Variants of a minibinder against homogentisate 1,2-dioxygenase

The target is homogentisate 1,2-dioxygenase from Sphingomonas, or possibly one domain of it.

Target sequence: MVRFLPSMLEPLVAGIAAAVGVTHPANAAMQDPATDPGCANVRVAIPAELSHWSMRSPLTAGNAPRNAPVLAIGRAADLRLAPLGEVQPRIAPGKTPTPGSYAGLAMFQVALPGTYRVALGQRAWIDVIRGRSGVPSSAHTMGPRCTGVAKLVDFRLRPGRYVLQLTGAPAQTLPATIVRVK

Starting binder sequence: MKVKIEDSTKPSGYVRVEIILESDEGNVLIVVVDGMMPLAKAYEKALKVVEENMDYVKNFKYNKKKPQ

The predicted pose of the binder on its target:
């Protein structure tokens, strides 16, 4: 009876595949603050402008400006990034990215002049680009701990079409959103 | 800065601590700790989380010279 021969191989493979270690990928599971022991039994309110933060859809980031998908303002995405070396940036990143990091491009449309906030679930460098010029940021901070938001950067924007360029990300999946705050 | 603190304890021993901070810039931090634990432990935990998030509440600044 060879039933145990497949089960010995299958328990190792199935056990490893069903093993507890697969339940903690740094990207998706790290959105939930439950993996930080300082956050156990703790709820920190998501900033009101990010009330949609947990409602993310997958979005494959572009690896060049011409194939950058739309990231709608007021929508949150789990951006799928590419290895840095596979990405053609729109402009030179404002900070030299760490080797082995991930990058990607998206685009968005601004209808109203104002201050726009980019929120990320992990740290990465943010360039907001009009034409071939980077827009300087107007403010930044680390995101509130125990919320899954790691970085907030503000930009004053006029109406028009922009590229969101993300570089230096530590992981291939990057939660992101853009909202108007003023 | 405005601070509001509330707590409750149910007969079961379930406690809840809520801390609300609002900066002069309008940044709001709301921290809730709840569960089956001593009230003092819930306070200790809530205050530690507030301390760790103080940079967000106080220091979200305009950055005219330094990139992110």

All structures and effects on binding described here are computed predictions, not measurements.

The first variant carries Phe60→Gly, in a binder loop. The phenylalanine lies against target residues Arg117, Ala139, His140, Thr141, Leu152 and Asp154. The modelled interaction is about as strong without it, and the starting design is kept. Gly60 makes no lasting contact, but binder Tyr62 reaches target Asp154, and the backbones of binder Asn63 and Lys66 hydrogen-bond to target His140, which may offset the loss.

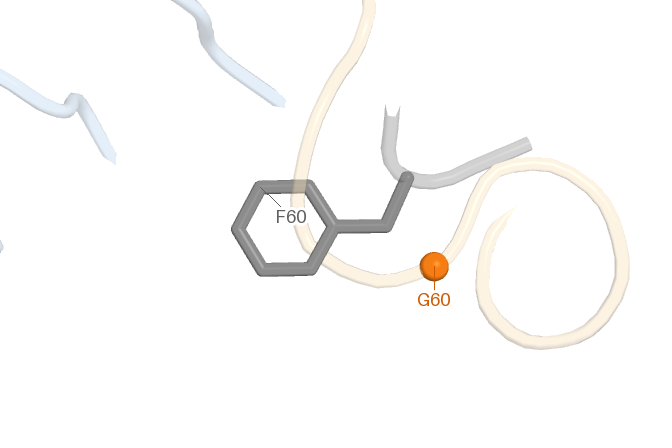
Phe60→Gly, with the old side chain gray and the new residue orange; target residues, blue in close-ups, are too distant to appear here. These views use one predicted model apiece and draw its polar contacts as dashes; the discussion ignores those that don't recur across predictions.

Tyr56→Leu replaces a ring on the binder's helix that touches target Pro47, Pro144 and Leu152. The modelled interaction gets weaker, so tyrosine stays. The binder shifts and Leu56 meets only Pro144, suggesting that it cannot span this nonpolar patch as the ring does.

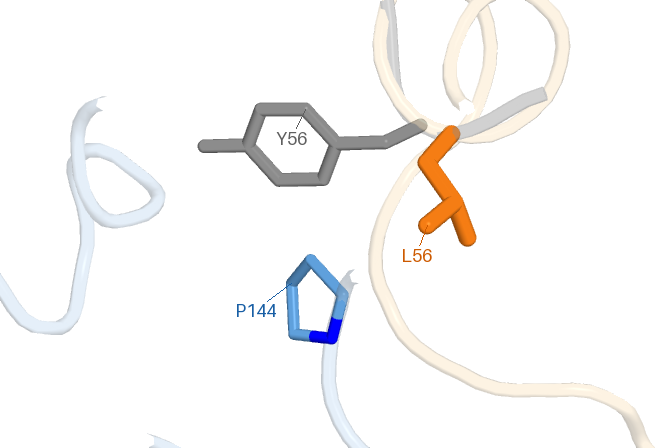
Tyr56→Leu beside target Pro144.

Gln68→Ser shortens the binder's last residue, which contacts target Trp125, Ile126, His140, Lys151 and Val153, with hydrogen bonds to Lys151 and the Ile126 backbone. Predicted strength hardly changes, and glutamine is retained. Ser68 makes only a backbone hydrogen bond to target Lys151, so the contacts of this chain end may contribute less than their extent suggests.

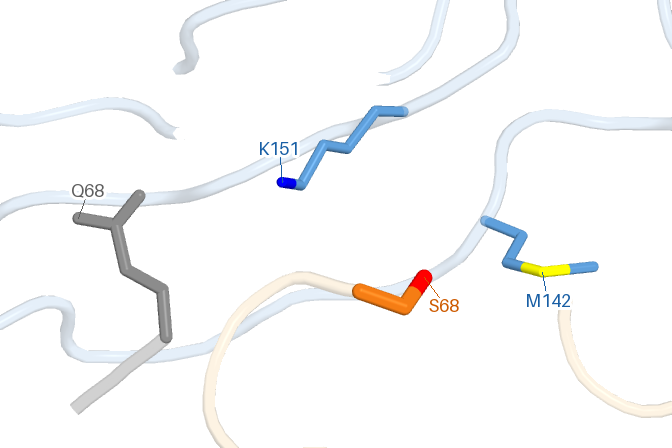
Gln68→Ser with target Met142 and Lys151.

Asn59→Met alters a binder loop residue that has no stable contact with the target. The modelled interaction strengthens, making this the best design so far. Met59 settles against target Arg117, Ala139, His140 and Thr141, while binder Phe60 gives up target Arg117, Thr141 and Leu152. The long, flexible side chain probably fits this strand surface well, although the accompanying shift of the binder may also contribute.

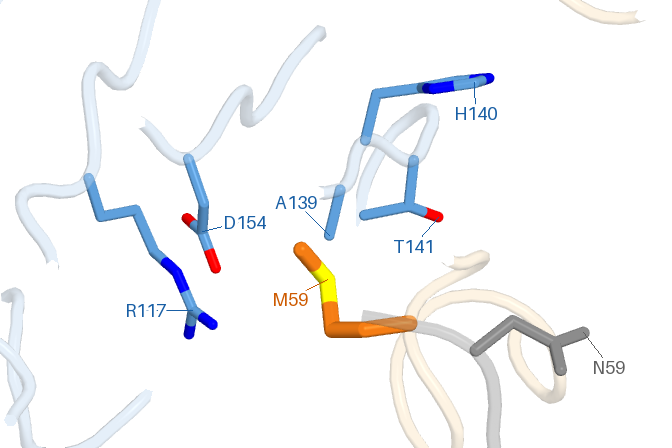
Asn59→Met with target Arg117, Ala139, His140, Thr141 and Asp154.

Tyr14→Phe removes a hydroxyl from the binder's second strand, at a position that does not engage the target. The modelled interaction stays level with that of the Met59 design, which is kept. Although the binder moves, Phe14 also remains out of contact.

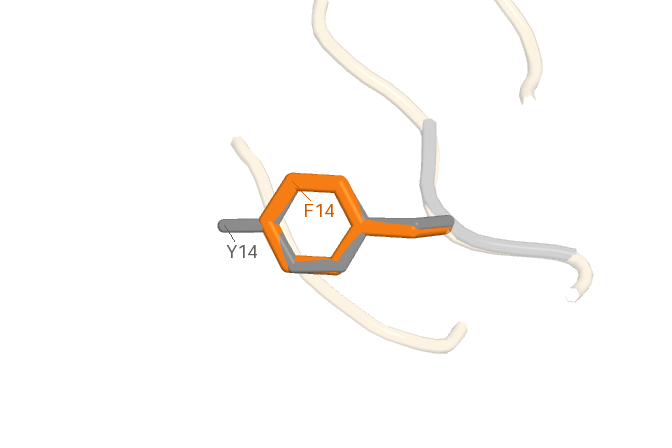
Tyr14→Phe, with no target residue near enough to show.

In the binder's helix, Asn53→Leu replaces a residue that rests on target Pro144 and Arg145 and hydrogen-bonds to the Arg145 backbone. The modelled interaction becomes much weaker, and the substitution is dropped. Leu53 keeps only the Pro144 contact. The binder repositions, gaining contacts with target Val44, Pro47 and Ala139 but losing one with Ser138. A likely cause of the weakening is that leucine brings nonpolar bulk to a site suited to a hydrogen-bonding side chain.

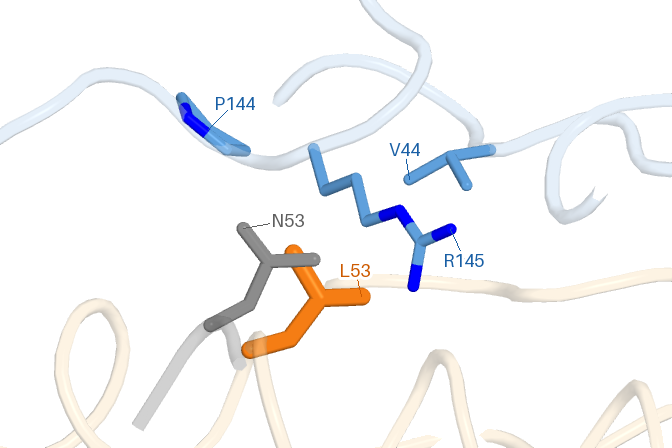
Asn53→Leu with target Val44, Pro144 and Arg145.

Pro11→Ile changes a binder loop residue with no regular partner on the target. There is little difference in the modelled interaction, and proline stays. Ile11 finds no partner either, and in the shifted complex the new contacts of binder Pro67 with target Trp125 and Ser137 bring no evident benefit.

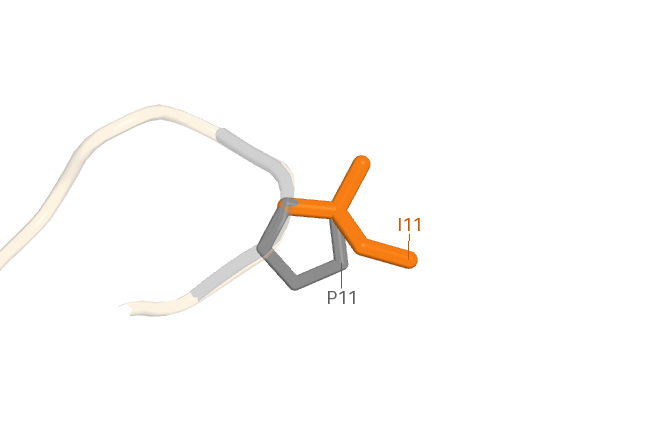
Pro11→Ile, with no target residue in range.

The next variant combines Lys10→Ser, in the binder's first strand, with Met59→Asn. Lys10 has no persistent contact, whereas Met59 covers target Arg117, Ala139, His140 and Thr141. Together they weaken the modelled interaction, and neither is kept. Neither new residue holds on to the target, though a shift brings binder Asn63 to target His140 and binder Pro67 to target Trp125. Position 59 is the likelier cause, given the earlier comparison of asparagine and methionine alone.

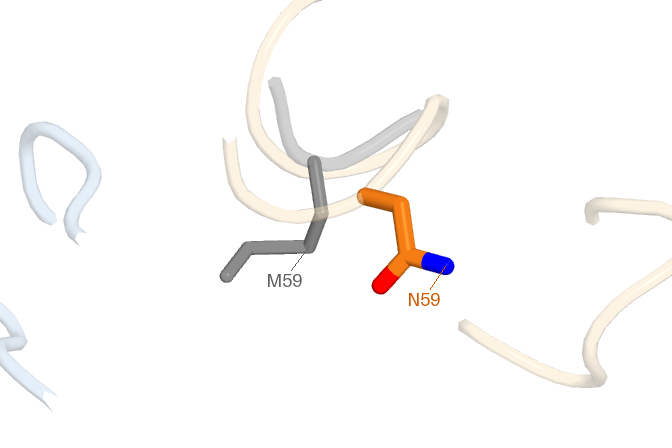
Met59→Asn, with no target residue close enough to draw.

Tyr14→Ile puts a branched side chain in place of the binder's noncontacting tyrosine. The modelled interaction is essentially unchanged, and the substitution is not adopted. Like phenylalanine, isoleucine stays off the target, so this position seems to matter little to the interface.

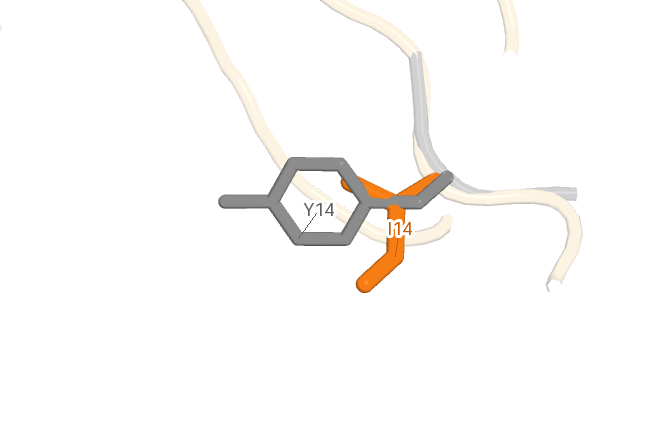
Tyr14→Ile, with no target residue nearby.

Val32→Ile and Tyr56→Met come as a pair. Val32, in the binder's third strand, touches target Arg43 and pairs with its backbone. Tyr56 now contacts target Pro47, Thr141, Pro144 and Leu152, with a backbone hydrogen bond to Thr141. The result is a weaker modelled interaction, and both are discarded. Ile32 preserves the valine's contacts, but Met56 retains only Pro144, and the shifted binder's tail loses contacts with target Trp125, Ile126 and Ser138. Loss of the ring is the probable reason, as with Leu56, although Ile32 is not tested alone.

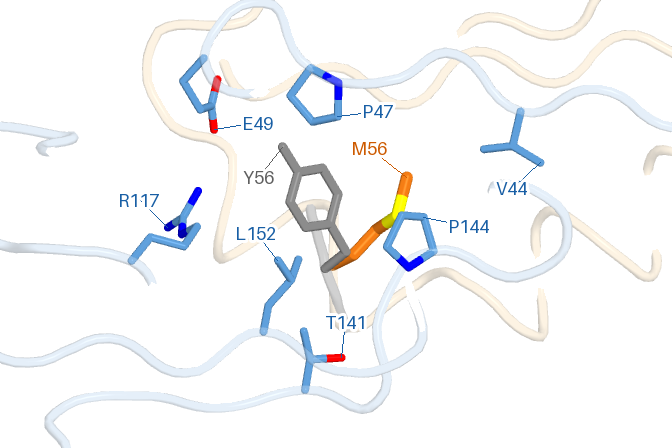
Tyr56→Met with target Val44, Pro47, Glu49, Arg117, Thr141, Pro144 and Leu152.

Asn53→Ser shortens the binder residue that sits against target Pro144 and Arg145 and bonds to the latter's backbone. The modelled interaction gets stronger, and Ser53 joins Met59 in the best design so far. Serine keeps the hydrogen bond and the Pro144 contact. As the binder resettles, its Val31 meets target Val44 and its Asp55 backbone bonds to target Thr141, while its Tyr62 leaves target Ser138. A smaller polar residue may let the helix seat better while preserving the bond that leucine loses.

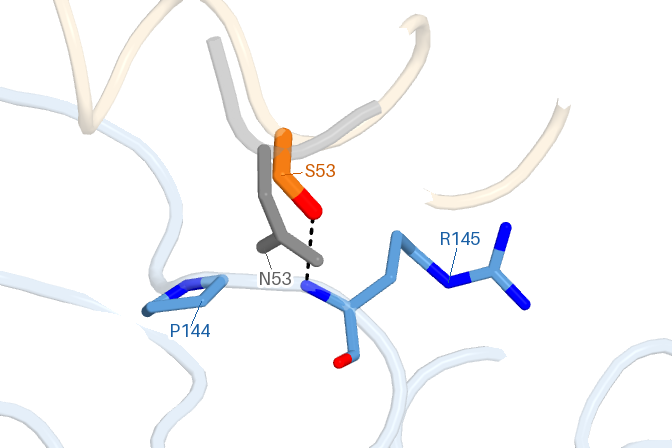
Asn53→Ser with target Pro144 and Arg145.

Met54→Leu changes the neighboring helix residue, which touches target Val13. The modelled interaction holds steady, and methionine remains. Leu54 has no lasting contact, while the backbone of binder Pro67 gains a hydrogen bond to target His140. The Val13 contact appears dispensable.

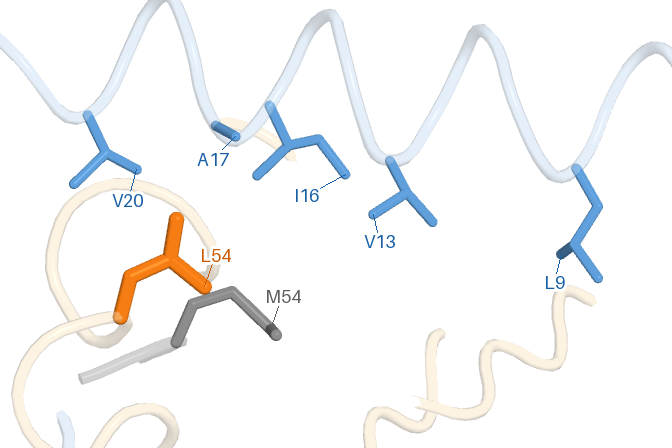
Met54→Leu with target Leu9, Val13, Ile16, Ala17 and Val20.

Ile30→Met falls in the binder's third strand, where isoleucine leans on target Ala45 and pairs with its backbone. Predicted strength is much the same, so isoleucine is kept. Met30 loses the packing but maintains the backbone bond, which plausibly matters more. Elsewhere, binder Phe60 picks up target His140, and binder Tyr62 meets target Ser137 and Ser138.

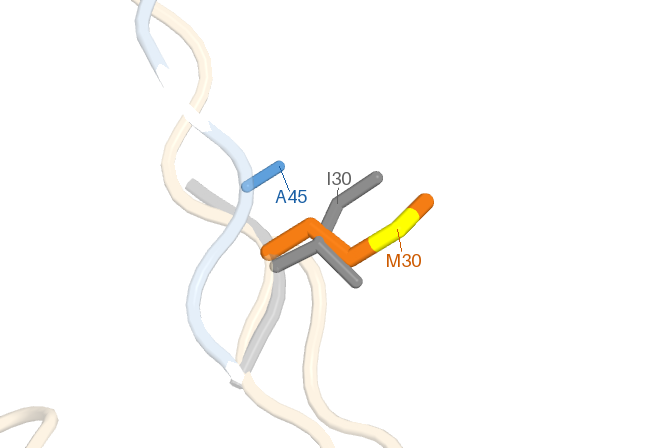
Ile30→Met beside target Ala45.

Met59→Glu introduces a charge where the binder's methionine now touches target Ala139, Thr141 and Asp154. The modelled interaction neither gains nor loses appreciably, and Met59 stays. Glu59 makes no stable contact, and binder Tyr56 loses its bond to target Thr141. In the shifted complex, binder Phe60 returns to target Arg117 and Ala139 and binder Val49 reaches target Cys146, perhaps compensating. The contacts do not explain why glutamate is tolerated here when asparagine fares worse in an earlier background.

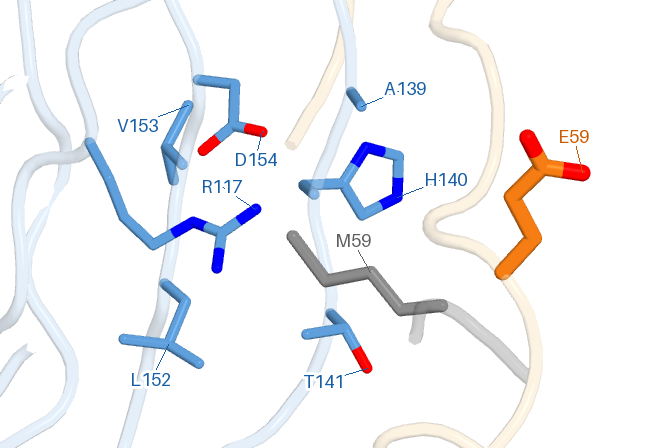
Met59→Glu with target Arg117, Ala139, His140, Thr141, Leu152, Val153 and Asp154.

Lys58→Leu, at the end of the binder's helix, is combined with Phe60→Gly. Neither old residue consistently touches the target in the best design so far. This pair makes the modelled interaction stronger, and both are kept. Leu58 stays off the target and Gly60 only grazes target Ala139. The binder shifts so that its Asn27 hydrogen-bonds to target Arg117, its Met59 lies against that arginine and its Tyr56 against target Thr141, while its Asp55 loses the bond to Thr141. The gain may come from letting the loop settle around Met59, but neither substitution can be credited alone.

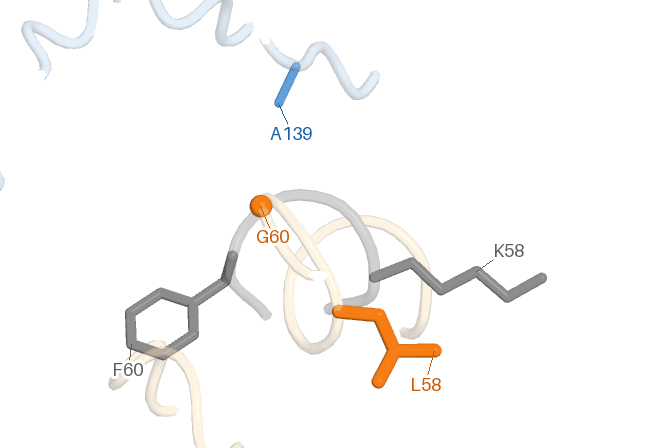
Lys58→Leu and Phe60→Gly with target Ala139.

This last variant is the best overall, carrying Asn53→Ser, Lys58→Leu, Asn59→Met and Phe60→Gly. Its modelled interaction is much stronger than that of the starting design, and its interface is predicted with confidence.

Final binder sequence: MKVKIEDSTKPSGYVRVEIILESDEGNVLIVVVDGMMPLAKAYEKALKVVEESMDYVLMGKYNKKKPQ

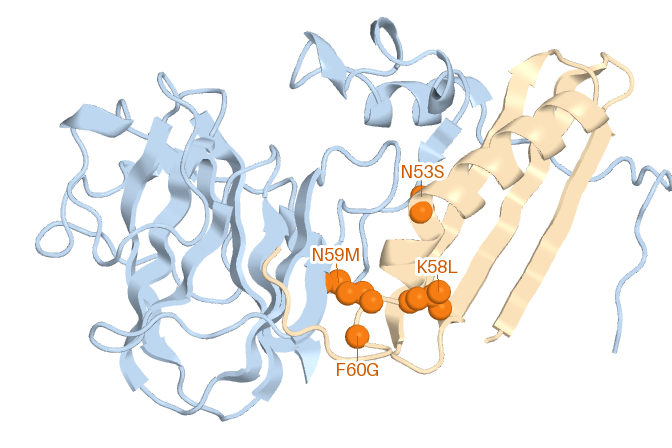
The whole final complex, with the target pale blue, the binder pale orange and the side chains that differ from the start as orange spheres.

The predictions favor a binder whose strand residues 30, 32 and 34 pair with the backbone of target Ala45, Arg43 and Asn41, with binder valines 31, 33 and 49 covering target Val42 and Val44. On the helix, they favor a small hydrogen-bonding residue at 53, directed at the backbone of target Arg145, beside the salt bridge from binder Glu52 to that arginine. They also favor tyrosine at 56, which in the final model spans target Pro47, Thr141, Pro144 and Leu152 and hydrogen-bonds to target Glu49.

In the binder's loop, the best predicted arrangement has Met59, flanked by Leu58 and Gly60, covering target Arg117, Ala139 to Thr141 and Leu152 to Asp154, although glutamate is tolerated at 59 while Phe60 is present. The choices to avoid are leucine at 53 above all, leucine or probably methionine at 56, and asparagine at 59. The substitutions tried at binder positions 11, 14, 30, 54 and 68 make little predicted difference.